# Shaping a minibinder for the helical face of an HPt domain

The binder covers a mostly helical surface of its target, an HPt domain-containing protein from Planctomycetaceae. Acidic side chains line one part of this surface, beside a hydrophobic patch and a stretch where glycines and alanines lie near polar residues.

Target sequence: MLNALENTPVRSAYCDDEDFQELIEMFVDGIEEKKQILSQTVCSEQIDQLQTLAHQLKGAGAGYGFHELSQLSAQLEEACKSEDRIEIAQQKELLLHHLSRVVV

Starting binder sequence, 93 residues: SSLAEELLALVPEQLLRVWRTTFRNFVRRREGPDVEVDITETVEVDEDGILIIRLTSRIGEDEYIGEMHIEVRPNNTATIVWLRLYRRRRSSQ

The predicted pose of the binder on its target:
């Protein structure tokens, strides 16, 4: 049985903090580029590139208050370090779906 | 120039302007809109190669601190990996 993926919009933990609004907007404006790079990175040939992107998203998630993004990114990064190709593909798809939900 | 200064030069100027504005607004919302916010900026690089930009302003007994950690790569835009804005009471004299 296929499980429906969560489609609820994801907002920053700081979304109600005036101090962070411009920074959050800068991050969210860049999300589509990150999604495109992530989707185009072939996990069987480009594990180092995928690991680097996952590491960046883990840090950005923490900094901009997107904690689940940071957690999913950490899971992809660890899969890359282990070179577990099945886990990489699974975590990559979870992360892509999550990124599609991120909003200002 | 140091490694920190070299990495800082690769950070988009718009990000630095937004960060300084964000910090000034953070201070002014707590101290008042007309306060002069004198910023001390320090930059350093940690053992993982992360650029740390720290803004500090001291007003009376309070110290305001903004910390931004940035991963900078030659072919990538700067990525904020951590940030925080806070106020603390300075040590007693």
């Amino acid at each position: 049985m296929l499980n429906a993926l969560e489609n609820t919009p994801v907002r920053s933990a700081y979304c109600d903090d005036e101090d962070f609004q411009e920074l959050i907007e800068m991050f969210v404006d860049g999300i589509e580029e990150k999604k495109q790079i992530l989707s185009q990175t072939v996990c069987s040939e480009q594990i180092d590139q995928l690991q680097t992107l996952a590491h960046q998203l883990k840090g950005a998630g923490a900094g901009y208050g997107f904690h689940e993004l940071s957690q999913l990114s950490a899971q992809l990064e660890e899969a890359c370090k282990s070179e577990d190709r099945i886990e990489i593909a699974q975590q990559k798809e979870l992360l892509l779906h999550h990124l599609s939900r991120v909003v200002v | 120039s140091s490694l920190a200064e070299e990495l800082l030069a690769l950070v988009p100027e718009q990000l630095l302007r937004v960060w300084r504005t964000t910090f000034r607004n953070f201070v002014r919302r707590r101290e008042g809109p007309d306060v002069e916010v004198d910023i001390t900026e320090t930059v350093e690089v940690d053992e993982d190669g992360i650029l740390i930009i720290r803004l500090t302003s001291r007003i009376g007994e309070d110290e305001y601190i903004g910390e931004m950690h940035i991963e900078v790569r030659p072919n990538n835009t700067a990525t904020i990996v951590w940030l925080r804005l806070y106020r603390r009471r300075r040590s007693s004299q």

At the start, the binder's helix 2 lies against target E18, D19, E22, L23 and M26, while its strand 4 meets target F20, G59, G63 and Y64. Every structure here is computed, and every verdict on binding comes from a prediction about the interface, with nothing measured. Each step makes substitutions in the working design, meaning the best so far, and is compared with it.

## Step 1: T22F+I80M+V81H+L85Y

Q: What follows from T22F in helix 2 together with I80M+V81H+L85Y in strand 4?

A: Predicted affinity falls, and the starting design stays. The original residues touch target D19, Y64, G59 and F20, respectively. Added bulk may crowd the interface, but the variant cannot be placed reliably, so its contacts are unknown.

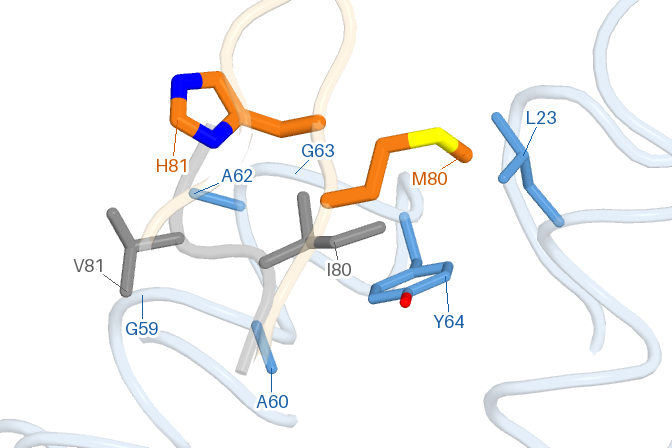
I80M and V81H, laid onto the earlier pose near target G59 and Y64, with old side chains gray, new ones orange and target residues blue. Only one of the repeated predictions is pictured each time, with dashes for its possible hydrogen bonds; the discussion ignores those that don't recur across predictions.

## Step 2: V18A+F26L+R29W+L83K

Q: How does the binder fare with V18A+F26L+R29W in helix 2 and L83K in strand 4?

A: It comes out behind in the prediction, without a dependable pose. Tryptophan cannot replace the salt bridges from binder R29 to target E18 and D19, and lysine brings charge where leucine meets target F20. Either could contribute.

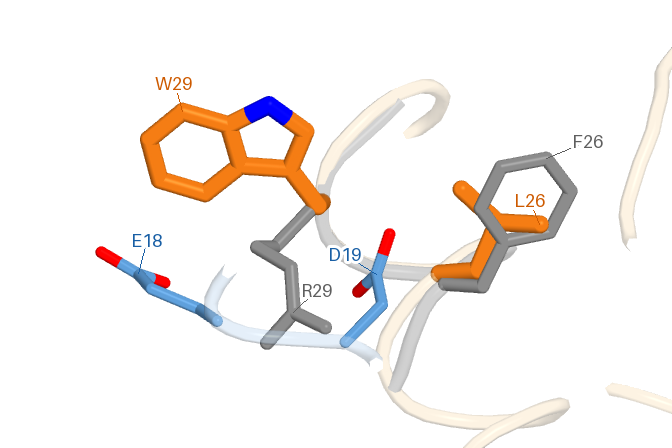
R29W and F26L, overlaid on the earlier pose beside target E18 and D19.

## Step 3: V18M+N25S+R29H+V81S

Q: What do V18M+N25S+R29H in helix 2 and V81S in strand 4 do?

A: Predicted affinity falls. In the working design, V18 rests against target E22, L23 and M26, and R29 pairs with target E18 and D19. A mostly neutral histidine may serve those acids poorly, though the variant's placement is too uncertain to tell.

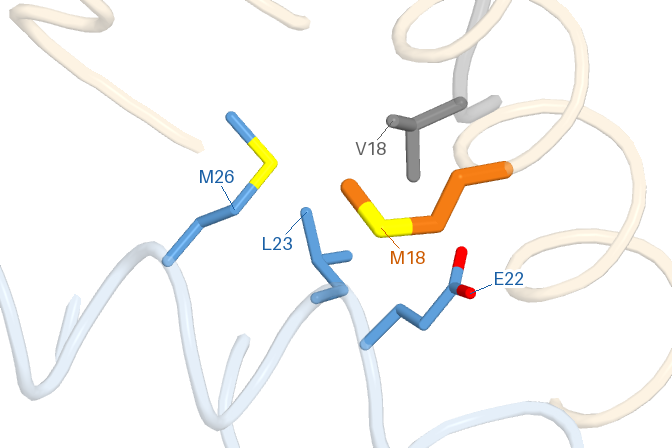
V18M with target E22, L23 and M26.

## Step 4: N25K+E71D+V81S+L85M

Q: Where does N25K+E71D+V81S+L85M, spanning helix 2 and strands 3 and 4, leave the binder?

A: It comes out about level in the prediction and is not kept. Binder N25 and E71 only graze the target beforehand, while V81 and L85 touch target G59 and F20. No trustworthy new pose is available to explain the tie.

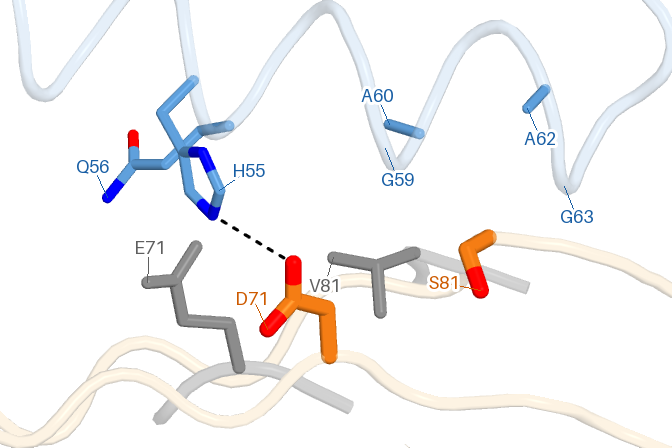
V81S and E71D near target H55, Q56 and G59.

## Step 5: I80V

Q: What happens when I80V trims a carbon from a strand 4 side chain?

A: Predicted affinity rises sharply, and I80V enters the working design. Valine lies against target Y64, as isoleucine does. Elsewhere, binder E71 and R73 gain hydrogen bonds to target H55, while binder R29 and L83 lose packing against target D19 and G63, respectively. The smaller side chain probably lets the sheet settle into a better fit.

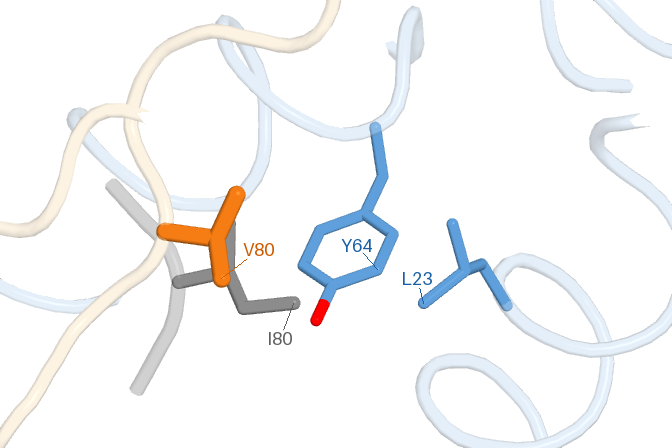
I80V beside target L23 and Y64.

## Step 6: T21R

Q: What is the effect of T21R in helix 2?

A: The variant comes out ahead in the prediction, so T21R is carried forward. Threonine scarcely reaches target E22, whereas the longer, positively charged arginine forms a salt bridge with it. That pairing is the likely source of the gain.

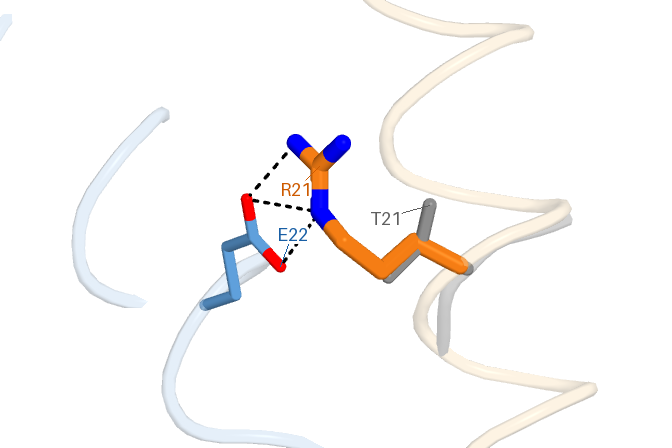
T21R with target E22.

## Step 7: F26D

Q: How does helix 2 take F26D?

A: Predicted affinity falls steeply. Binder F26 rests on target D19, and aspartate keeps that contact while setting one negative charge beside another. Repulsion plausibly outweighs the packing that binder T22 gains against the same target residue.

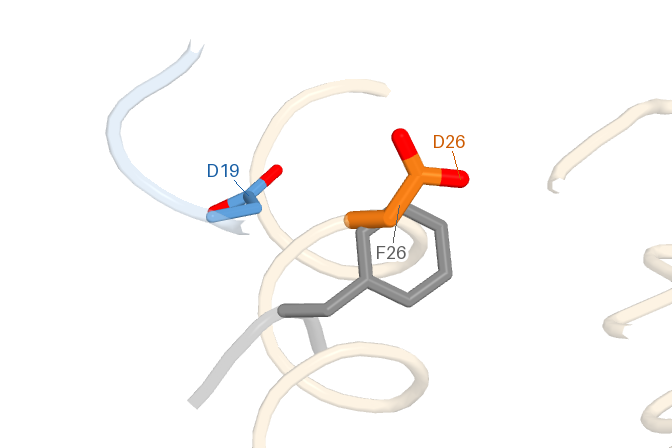
F26D next to target D19.

## Step 8: L83Q

Q: What comes of L83Q in strand 4?

A: Predicted affinity holds about steady, and leucine stays. Binder L83 contacts target F20, L23 and Y64. Glutamine retains only F20 among these but hydrogen-bonds to the backbone of target G63, while binder T79 gains contact with target G59. The new interactions may offset the lost hydrophobic packing.

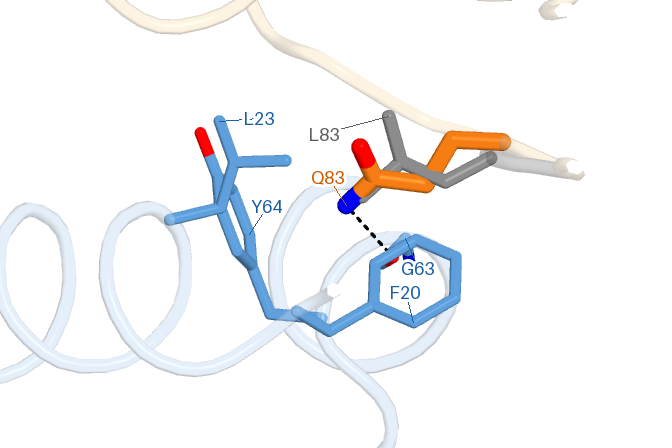
L83Q among target F20, L23, G63 and Y64.

## Step 9: T40I

Q: What does T40I do in strand 1?

A: The prediction is essentially unchanged, and the substitution is left out. Neither threonine nor isoleucine makes a lasting contact with the target, which probably explains the indifference.

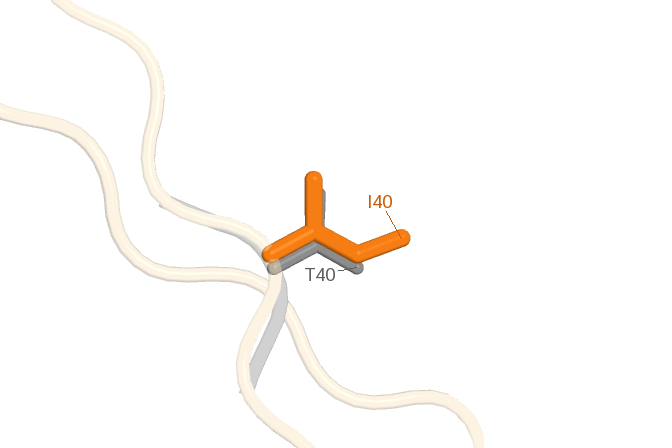
T40I, with no target residue near enough to draw.

## Step 10: R21N+F26W+R29N+L83E

Q: How does R21N+F26W+R29N in helix 2 perform alongside L83E in strand 4?

A: This variant comes out far behind in the prediction. It removes the arginines that pair with target E18, D19 and E22, enlarges the ring beside D19, and puts an acid at a position facing the hydrophobic patch. With no reliable pose, their effects cannot be separated.

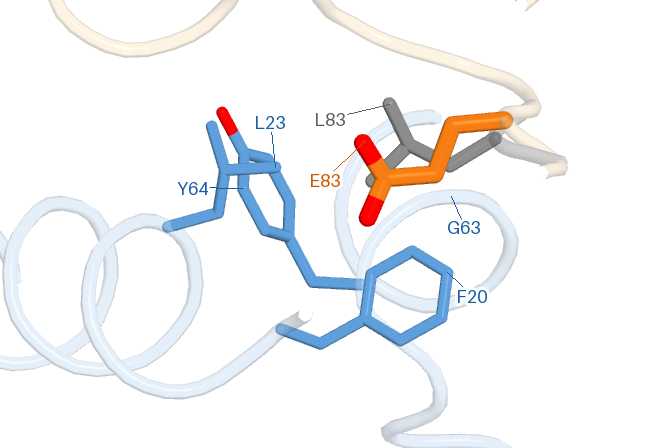
L83E, overlaid on the earlier pose near target F20, L23 and Y64.

## Step 11: L83Y

Q: What happens with L83Y in strand 4?

A: There is a large fall in predicted affinity. Tyrosine keeps leucine's contacts with target F20, L23 and Y64 and adds G63, but binder V81 loses its contact with target G59. Since glutamine is tolerated here, the trouble may be the bulky, rigid ring displacing the strand.

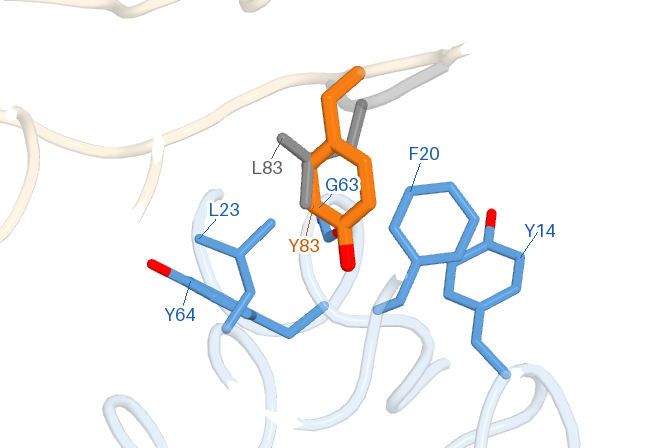
L83Y with target Y14, F20, L23, G63 and Y64.

## Step 12: R29E

Q: What follows when R29E reverses a charge in helix 2?

A: Predicted affinity falls a long way. Arginine's salt bridges to target E18 and D19 give way to a glutamate close to E18, where repulsion is expected. The disturbance seems to spread, since binder R73 loses its hydrogen bond to target H55 and binder T77 comes off target Q56.

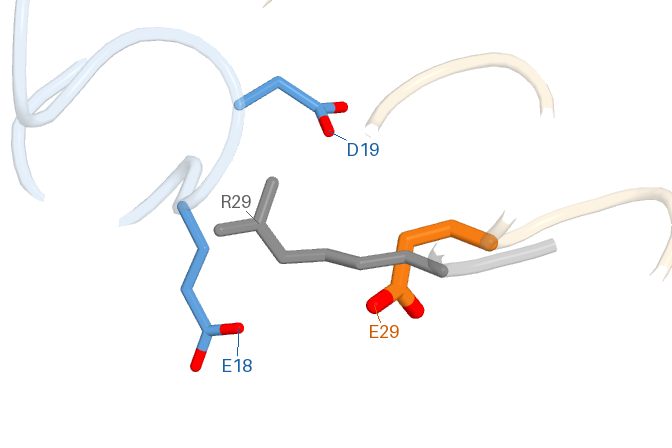
R29E beside target E18 and D19.

## Step 13: F26Y+R73K+V80I+L85A

Q: How does F26Y+R73K+V80I+L85A, across helix 2 and strands 3 and 4, compare?

A: The prediction puts it far behind. Binder Y26 makes a backbone hydrogen bond with target D19, but K73 loses the hydrogen bond to target H55 and A85 hardly reaches target F20. Binder I80 still meets target Y64, while L83 no longer does. Undoing step 5 is a plausible contributor, though this combination does not isolate it.

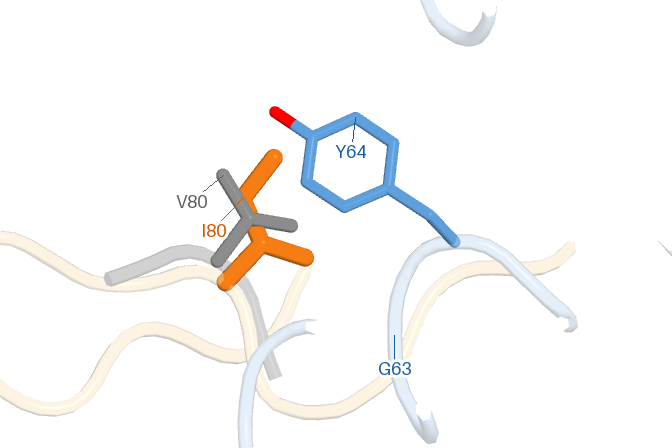
V80I near target G63 and Y64.

## Step 14: R30N+T79M+V80L+L83T

Q: What results from R30N in helix 2 with T79M+V80L+L83T in strand 4?

A: Predicted affinity falls heavily, and the binder's position becomes uncertain. Asparagine lacks the charge that pairs binder R30 with target D19. The other substitutions reshape the strand covering target A60, Y64, F20 and L23, so both charge pairing and fit may suffer.

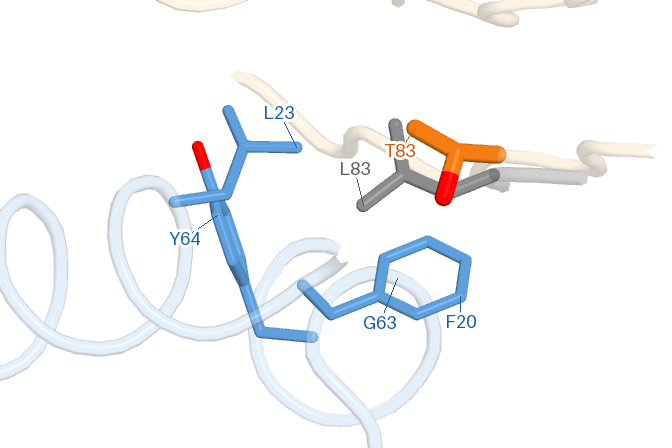
L83T, laid onto the earlier pose by target F20, L23 and Y64.

## Step 15: V80L

Q: What does V80L in strand 4 do alone?

A: It comes out far behind in the prediction. Leucine lies against target G63 in place of Y64. Binder L83 also loses Y64, and binder E71 loses its hydrogen bond to target H55. Together with step 5, this suggests a tight space where one extra carbon shifts the sheet.

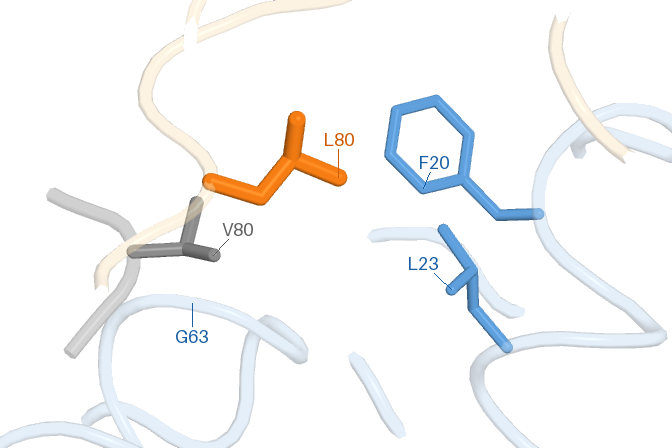
V80L near target F20, L23 and G63, with the old binder laid onto the new pose.

## Step 16: F26N

Q: How does F26N in helix 2 turn out?

A: Predicted affinity falls. Asparagine keeps the contact with target D19 and adds a hydrogen bond, and binder T22 also gains packing there. The loss is milder than with aspartate, suggesting that removing the phenyl ring has a cost that negative charge compounds.

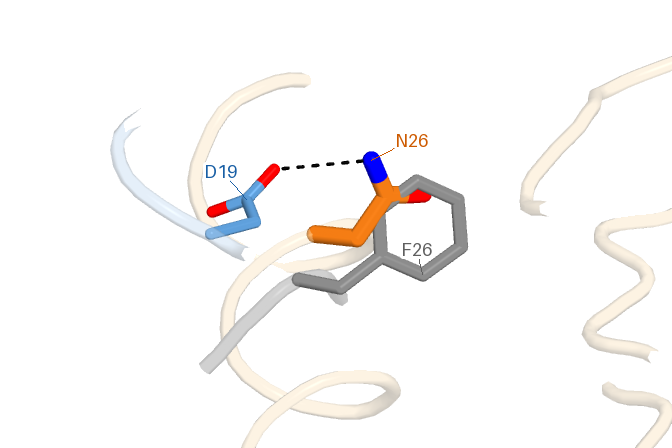
F26N with target D19.

## Step 17: L3S+V43L+R73D+W82G

Q: What comes of L3S in a loop with V43L+R73D+W82G in strands 1, 3 and 4?

A: Predicted affinity rises, and all four join the working design. Binder R73 touches and hydrogen-bonds to target H55, whereas D73 bonds to target Q56. Binder positions 3 and 43 have no stable target contact, and position 82 only brushes target G63 before and after. The switch of partner may help, but no single substitution can take the credit.

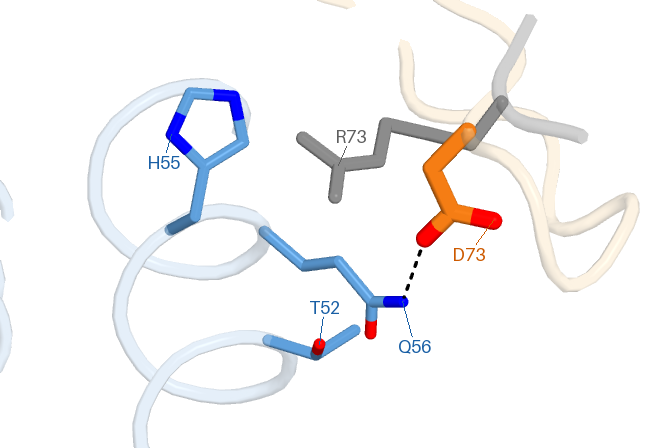
R73D near target T52, H55 and Q56.

## Step 18: V18L+R30Q+E71D+D73E

Q: What is the effect of V18L+R30Q in helix 2 with E71D+D73E in strand 3?

A: The variant comes out behind in the prediction. Binder L18 and E73 preserve the contacts at their positions. However, Q30 gives up the salt bridge to target D19, and the shorter D71 loses the hydrogen bond to target H55. Those losses are the likelier causes.

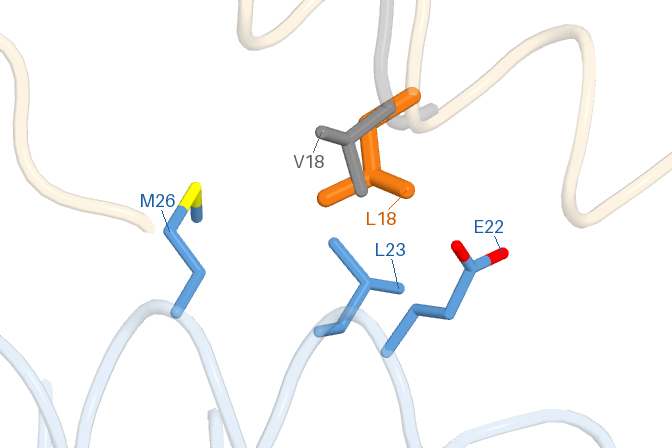
V18L beside target E22, L23 and M26.

## Step 19: Q14E

Q: What happens with Q14E in helix 2?

A: Predicted affinity stays about the same, and glutamine is retained. Both side chains rest on target M26, a contact that appears to depend more on their similar shape than on charge.

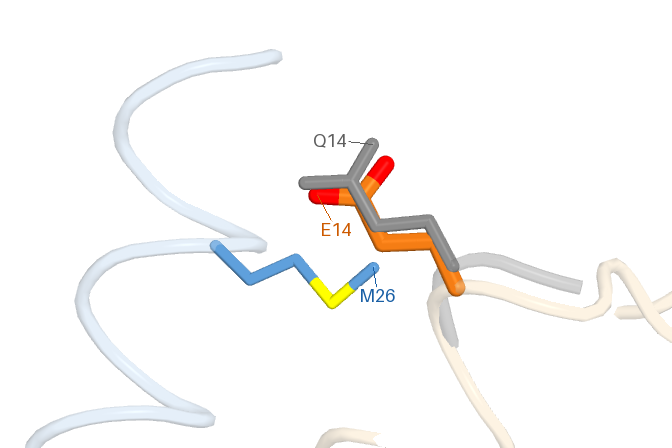
Q14E with target M26.

## The design with L3S+T21R+V43L+R73D+I80V+W82G

The best design overall is that of step 17. It comes out far ahead of the start in the prediction, with a confidently modelled interface.

Final sequence: SSSAEELLALVPEQLLRVWRRTFRNFVRRREGPDVEVDITETLEVDEDGILIIRLTSRIGEDEYIGEMHIEVDPNNTATVVGLRLYRRRRSSQ

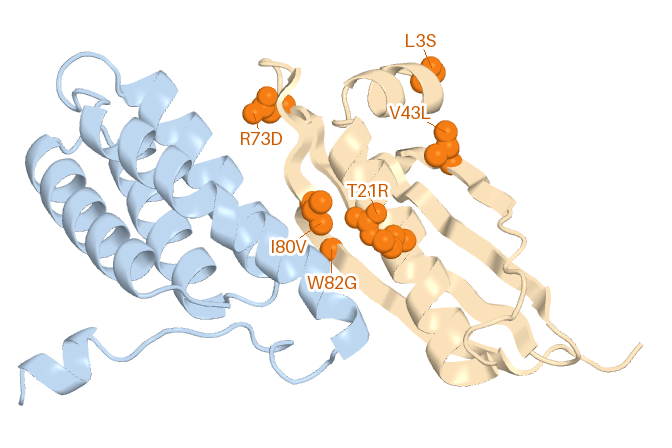
The whole final complex, with the target pale blue, the binder pale orange and side chains that differ from the start as orange spheres.

Along helix 2, the predictions favor positive charge facing the target's acids: binder R21 for target E22, R29 for E18 and D19, and R30 for D19. Phenylalanine is preferred at binder position 26. Hydrophobic binder residues L15, V18 and W19 cover the patch formed by target L23 and M26, although none is tested alone.

On strand 4, the predictions favor a close fit over bulk. Binder position 80 does best with valine against target Y64, with V81 over target G59 and L85 on target F20. Position 83 accepts leucine or glutamine. On strand 3, the favored design uses polar side chains that reach their partners, E71 for target H55 and D73 for target Q56, though support for these is less direct.

The changes to avoid, as modelled, are acids at binder positions 26 and 29, asparagine at 26, leucine or isoleucine at 80, and tyrosine at 83. A new local contact is no assurance of higher predicted affinity, particularly when it unsettles the rest of the interface.